A nanobody against a KOW domain-containing protein from Monoglobus

The starting nanobody sits on an acidic stretch of its target, a KOW domain-containing protein from Monoglobus, using all three CDR loops and part of its framework.

Target sequence: MTDLIESKLTVGDIVKSTAGRGSGRIYLVVKSLENGYVYISDGKTRKINNAKLKKNKHLVKLGNINDLDFLDAPGGTADAEIRKILKEV

Starting nanobody: QVQLVESGGGLVQAGGSLRLSCAASGFTISDASAWWYRQAPGKEREWVAAISSSGGSTWYADSVKGRFTISRDNAKNTVYLQMNSLKPEDTAVYYCNVKERLGGEIVSYYWGQGTQVTVSA

Predicted starting complex, target first:
Amino acid sequence: MTDLIESKLTVGDIVKSTAGRGSGRIYLVVKSLENGYVYISDGKTRKINNAKLKKNKHLVKLGNINDLDFLDAPGGTADAEIRKILKEV
Amino acid sequence: QVQLVESGGGLVQAGGSLRLSCAASGFTISDASAWWYRQAPGKEREWVAAISSSGGSTWYADSVKGRFTISRDNAKNTVYLQMNSLKPEDTAVYYCNVKERLGGEIVSYYWGQGTQVTVSA
Repeated sequence: MTDLIESKLTVGDIVKSTAGRGSGRIYLVVKSLENGYVYISDGKTRKINNAKLKKNKHLVKLGNINDLDFLDAPGGTADAEIRKILKEV
Repeated sequence: QVQLVESGGGLVQAGGSLRLSCAASGFTISDASAWWYRQAPGKEREWVAAISSSGGSTWYADSVKGRFTISRDNAKNTVYLQMNSLKPEDTAVYYCNVKERLGGEIVSYYWGQGTQVTVSA
């Protein structure tokens, strides 16, 4: 069996959790790690300053955004933008 | 070599308007997001406004939303902050900042020296 190099989750990906307490909830990837983990935020229950650590395999990519500059704004502004983005999903 | 120079500050009456400029040299602003911050005496620096590298998105602090407009002119390598309906609470030194992002990471950032805005009652 040959495994293909799979698409990594990257910052800006919109994901749905498939495992754990947050199963079924929609998040934005706000940080990508080398080890198959990401940090995810919804801007409300998991604000950007307290993002949730998740394994890539427990997430399904639904889409992505390219304009990431808002992530550098203060947390309240970044959280509000995350909520706006995820409302459109 | 990279230089950001703010201008357009000054003394203005409450209700008035000012337009700040941030002219860049040694750096191409079309590659970066642009940010305005301000710092009043005795206070921490606070974020005011930002415009995306593409120019397609803008963001504002709640305290200035509806009154301030950030824009850019890539041909002039310049960022602007139009400030309308100014209040004494807007009195501060205003700083320009540019940030270049590659993928998910900021790889460069630069600050200007600041320009004073004073709003009299």

Numbering is sequential along each chain, with no antibody scheme. In the binder's CDR1, S33 and W35 rest against target D69, and W35 also covers target D72 and A73. Framework W47 lies on target P74 and T77. In CDR2, S57 hydrogen-bonds to target D67, the S53 backbone to target D69, and W59 to target E81, with W59 also resting on target D69 and F70. In CDR3, R101 leans on target L68 and forms a salt bridge with target D72, which I106 also contacts.

All structures here, and all verdicts on whether binding rises, falls or holds, come from computation rather than measurement. Each variant carries substitutions in the binder and is compared with the baseline, the best design so far.

1. What does A34G/S57T, in CDR1 and CDR2, do to the starting design? Result: Computed binding is essentially unchanged, and the baseline stays. Position 34 makes no lasting contact as either residue. Threonine at 57 keeps a hydroxyl, yet only grazes target D67, where serine made a hydrogen bond. Elsewhere, binder K99 settles against target D72.

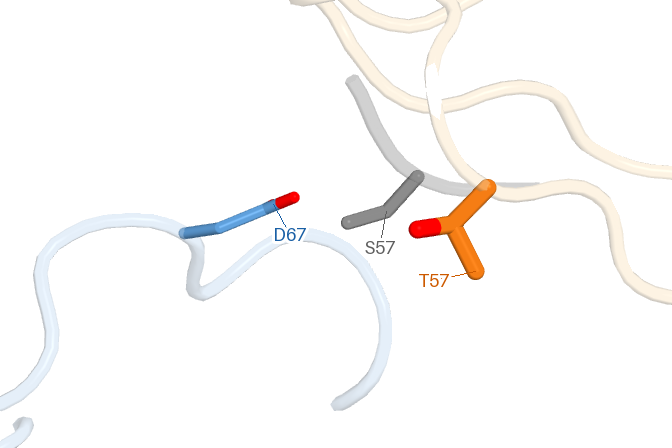
S57T beside target D67, with the old side chain in gray, the new one in orange and target residues in blue. The close-ups each come from a single predicted structure, whose polar contacts are dashed; the discussion ignores those that don't recur across predictions.

2. How does W35K/R101H, in CDR1 and CDR3, fare? Result: It is computed to be unfavorable and is dropped. The variant cannot be placed reliably on the target. Lysine lacks the broad ring that covered target D69, D72 and A73, while histidine, shorter than arginine and mostly uncharged, is a poor partner for target D72. Either loss could be responsible.

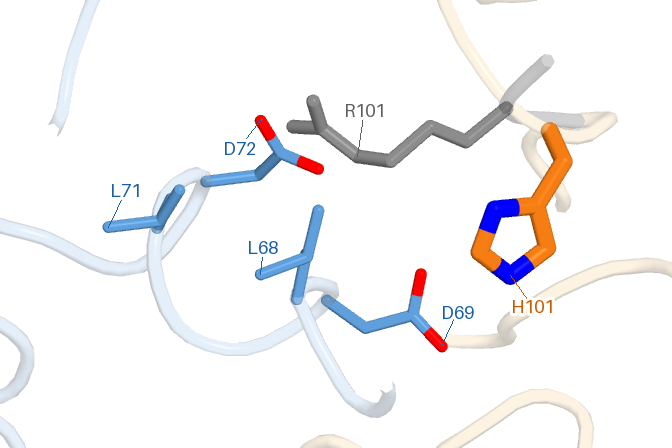
R101H laid onto the earlier pose, with target L68, D69, L71 and D72.

3. What follows from S52A/K99D, in CDR2 and CDR3? Result: Computed binding goes down, so neither substitution is kept. Binder S52 lightly touched target D67 and D69, and K99 brushed target D72; the variant has no dependable pose. Removing a hydroxyl and adding a negative charge could each be costly beside these aspartates.

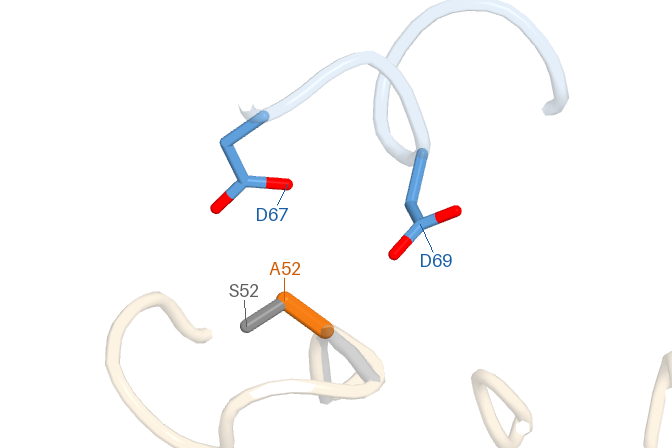
S52A laid onto the earlier pose, with target D67 and D69.

4. Does S57K/G103M, in the same loops, change anything? Result: The pair is computed to be neutral, leaving the baseline in place. Lysine at 57 gives up serine's hydrogen bond to target D67 and reaches target E81 for a salt bridge, perhaps an even trade. Methionine at 103, like glycine, finds no lasting partner.

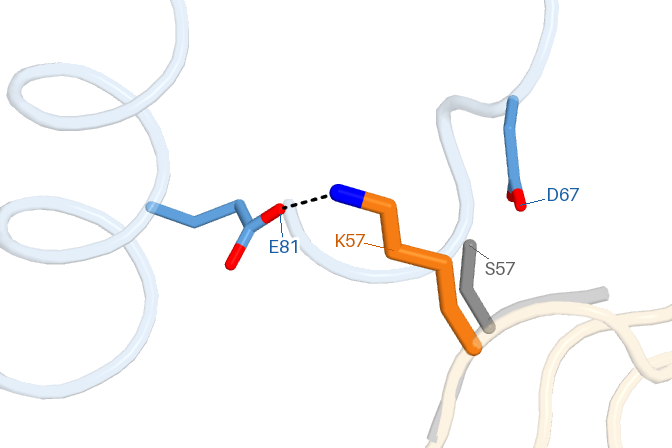
S57K with target D67 and E81.

5. What about S54L/I106V, again in CDR2 and CDR3? Result: It is computed to be favorable and becomes the baseline. Serine at 54 skimmed target D67; leucine skims both target N66 and D67. The smaller valine at 106 retains only a faint touch on target D72, against which isoleucine packed. Such marginal contacts do not explain the gain or assign it to either substitution.

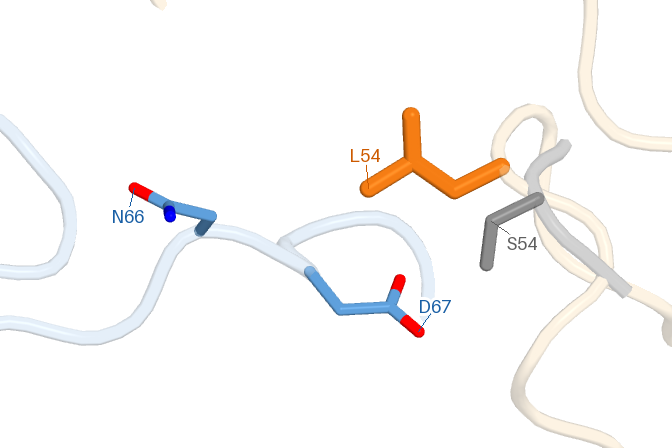
S54L with target N66 and D67.

6. How does CDR3 take E105A/V106R? Result: Computed binding goes down sharply, and the variant is discarded. Binder E105 had no lasting contact, and V106 only brushed target D72. Extra positive charge might seem to suit an acidic site, yet no reliable pose emerges. Arginine may crowd the loop, but the old contacts do not settle the cause.

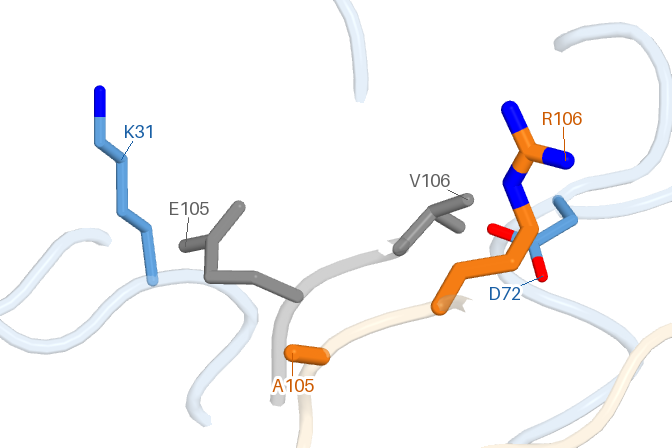
E105A/V106R with target K31 and D72.

7. What does S57T do alone in CDR2? Result: Computed binding holds about level, and serine stays. Again the hydrogen bond to target D67 fades to a light touch. Together with the lysine variant, this suggests that the bond is dispensable.

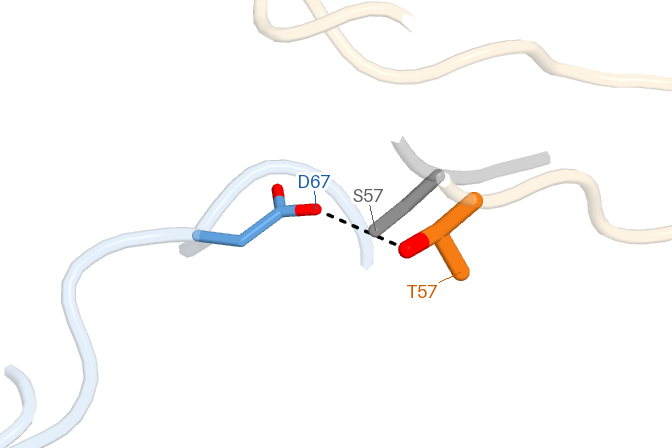
S57T with target D67.

8. And R101M alone, in CDR3? Result: This is computed to be strongly unfavorable and is rejected. In the baseline, R101 lies against target L68 and forms salt bridges with target D69 and D72. Methionine offers a long nonpolar chain but no charge, and the binder loses its defined pose. The charged tip of arginine therefore appears central to this interface.

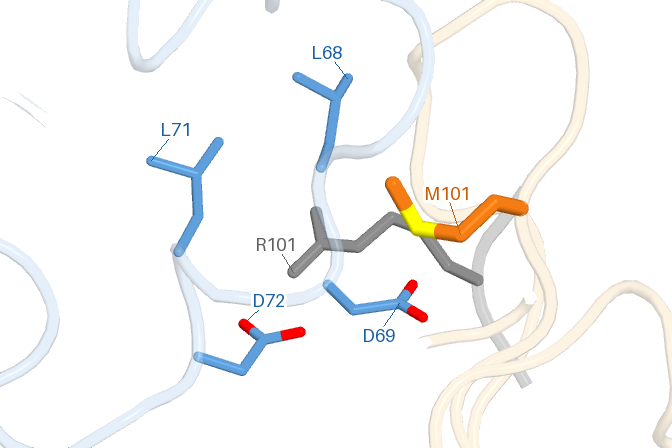
R101M laid onto the earlier pose, with target L68, D69, L71 and D72.

9. Where does S53I/S57T, both in CDR2, lead? Result: Computed binding goes down steeply; the baseline stands. Binder S53 hydrogen-bonded to target D69 through backbone and side chain, and S57 to target D67, but the variant has no convincing placement. Since S57T alone is neutral, S53I is the likely cause: isoleucine removes the hydroxyl and puts nonpolar bulk beside a carboxylate.

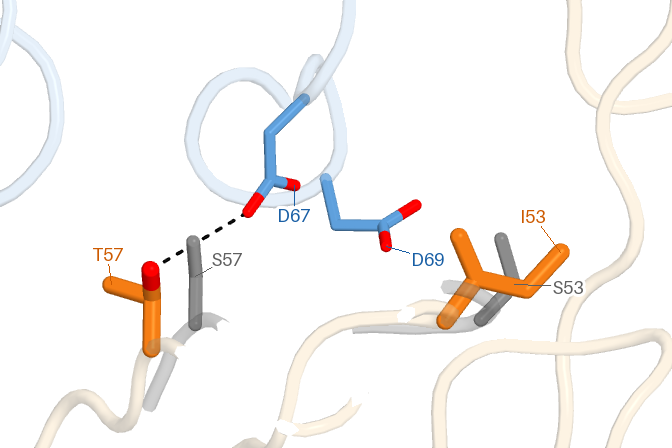
S53I/S57T with target D67 and D69.

10. What happens with G55L in CDR2? Result: Computed binding goes up, and L55 joins the baseline. Glycine made no lasting contact, whereas leucine packs against target D67. The added contact surface probably accounts for the gain, since even an aspartate offers some carbon for a nonpolar side chain to rest on.

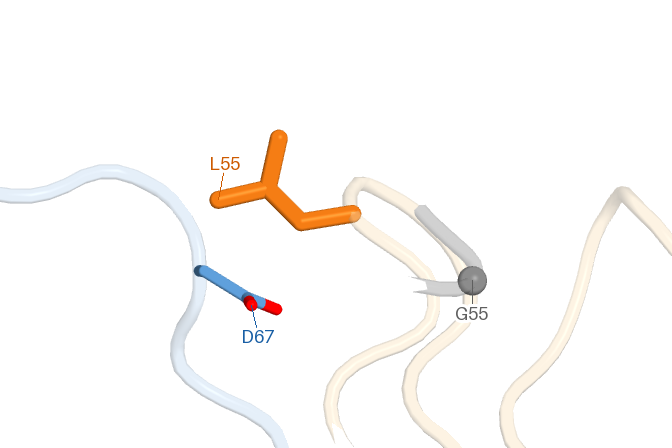
G55L beside target D67, with the old binder laid onto the new pose.

11. What is the effect of K99R/V106N in CDR3? Result: The pair is computed to be highly unfavorable and is set aside. Both original residues only grazed target D72, yet the variant cannot be positioned with confidence. Arginine preserves the charge at 99, so altered shape there or new polarity at 106 may disturb the loop; the contacts cannot tell which.

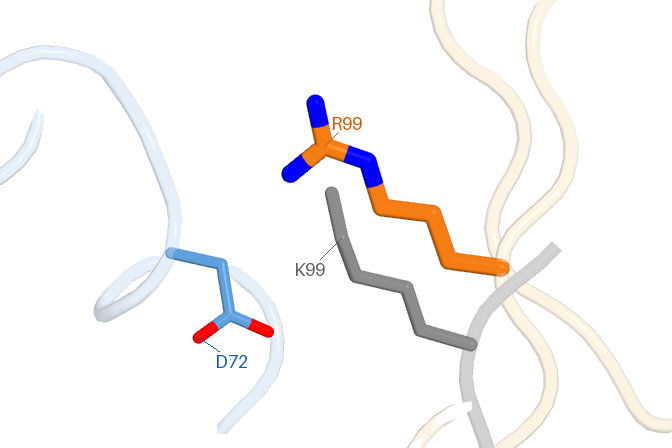
K99R with target D72.

12. What comes of R101M/G104V, also in CDR3? Result: Computed binding goes down by a wide margin, and the baseline is retained. Binder R101 paired with target D69 and D72, and G104 brushed target V11; no trustworthy pose remains. R101M alone already causes a large drop, so this reveals little about valine at 104.

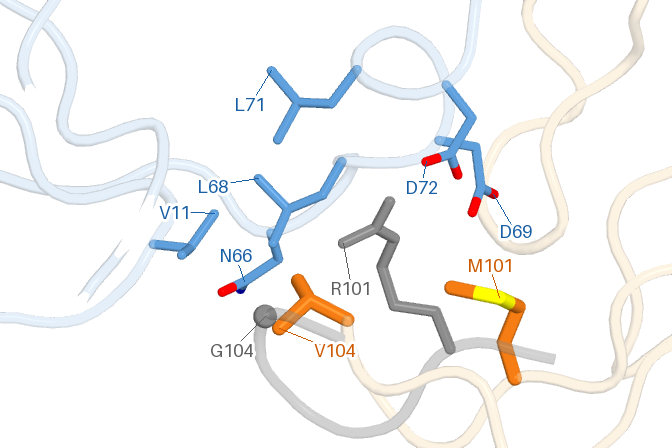
R101M/G104V laid onto the earlier pose, with target V11, N66, L68, D69, L71 and D72.

13. How does the same loop respond to R101P/V106L? Result: The variant is computed to be very unfavorable and is not adopted. Its placement is unresolved. Proline cannot make arginine's salt bridges to target D69 and D72, and it constrains the backbone. That probably suffices, leaving open the effect of leucine at 106, where valine skimmed target D72.

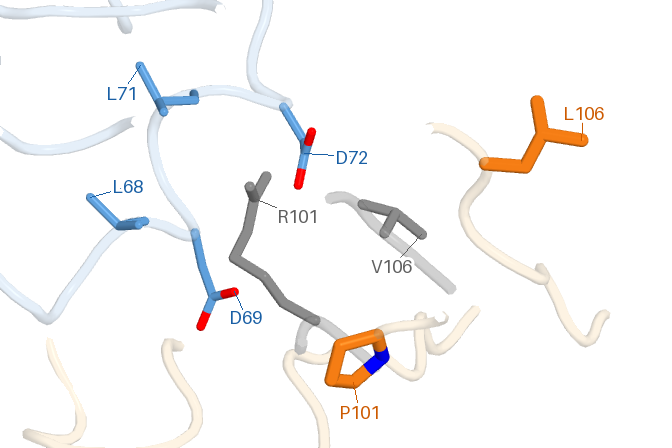
R101P/V106L laid onto the earlier pose, with target L68, D69, L71 and D72.

14. What does D31G/A32Y do in CDR1? Result: Computed binding goes up, and both substitutions are carried forward. Neither binder position has a lasting target contact before or after, so contacts offer no explanation. Losing a negative charge on a binder facing an acidic site, or reshaping the loop, might contribute.

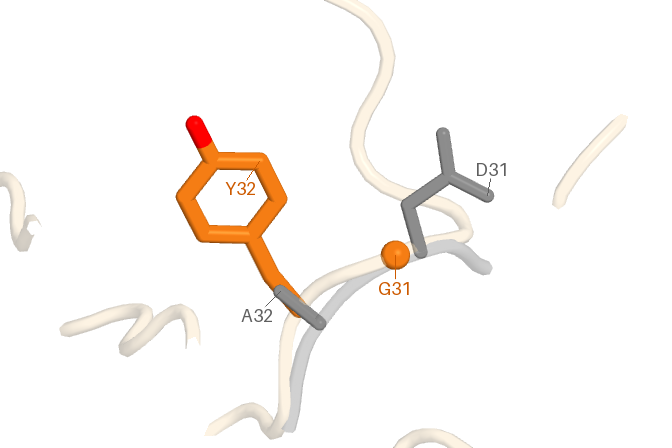
D31G/A32Y, with no target residue close enough to be drawn.

15. Does L102I in CDR3 make a difference? Result: It is computed to be neutral, and leucine stays. Neither isomer engages the target steadily, so moving the side chain's branch point probably changes little at the interface.

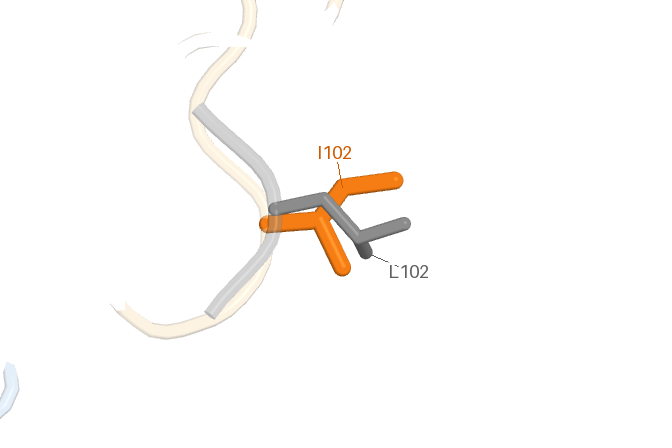
L102I, with no target residue close enough to be drawn.

16. How does A34G/G104N, in CDR1 and CDR3, compare? Result: The pair is computed to be favorable and forms the new baseline. Position 34 still has no lasting contact. Glycine at 104 only brushed target V11, whereas asparagine packs against target K31 and S32, in a strand, and its amide hydrogen-bonds to the S32 backbone. This makes G104N the likelier contributor, although it is never tested alone.

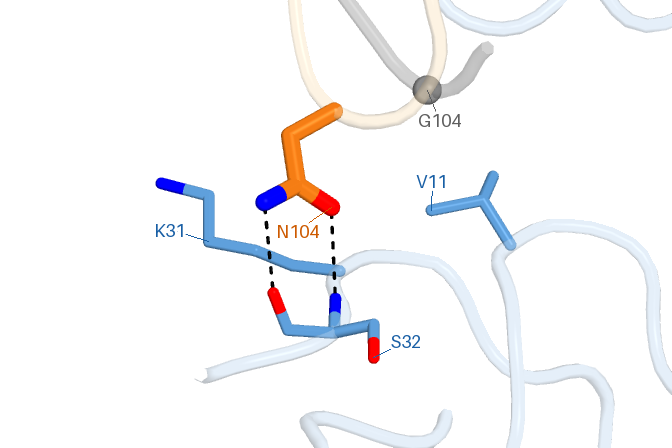
G104N with target V11, K31 and S32.

The best design overall carries D31G/A32Y/A34G/S54L/G55L/G104N/I106V. Its computed binding is far above that of the start, and its interface is predicted with confidence.

Final nanobody: QVQLVESGGGLVQAGGSLRLSCAASGFTISGYSGWWYRQAPGKEREWVAAISSLLGSTWYADSVKGRFTISRDNAKNTVYLQMNSLKPEDTAVYYCNVKERLGNEVVSYYWGQGTQVTVSA

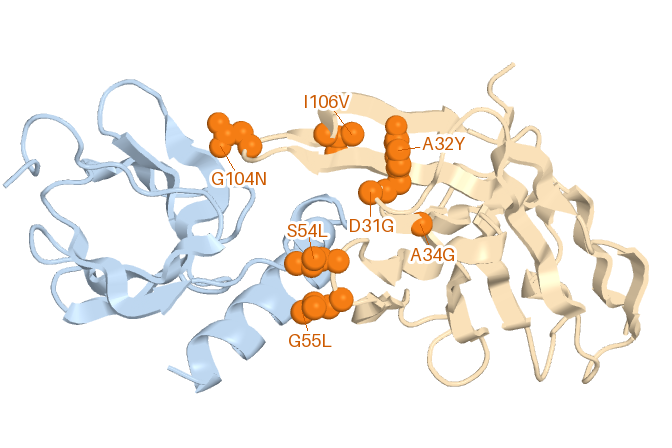
The whole final complex, with the target in pale blue, the binder in pale orange and side chains that differ from the start as orange spheres.

What does this target want from a binder? The predictions favor positive charge and small hydrogen-bond donors around its aspartates. The clearest case is binder R101, which in the final model pairs with target D72 and lies against target L68 and L71, while K99 also contacts target D72. Binder S52 and S53 supply hydroxyls to target D67 and D69, and S33 rests on target D69. Position 57 appears more tolerant.

Broad aromatic side chains cover the adjoining surface: binder W35 on target D72 and A73, W47 on target P74 and T77, and W59 on target F70, T77 and E81, though none is tested singly. At the edges, the predictions favor leucines at binder 54 and 55 against target N66 and D67, and asparagine at 104 reaching the target S32 backbone.

They argue against removing the charge at binder 101 or placing a bulky nonpolar residue at 53. Changes at 35, 52 and 99, E105A, and arginine, asparagine or leucine at 106 also call for caution, although each appears only as part of a pair computed to be unfavorable.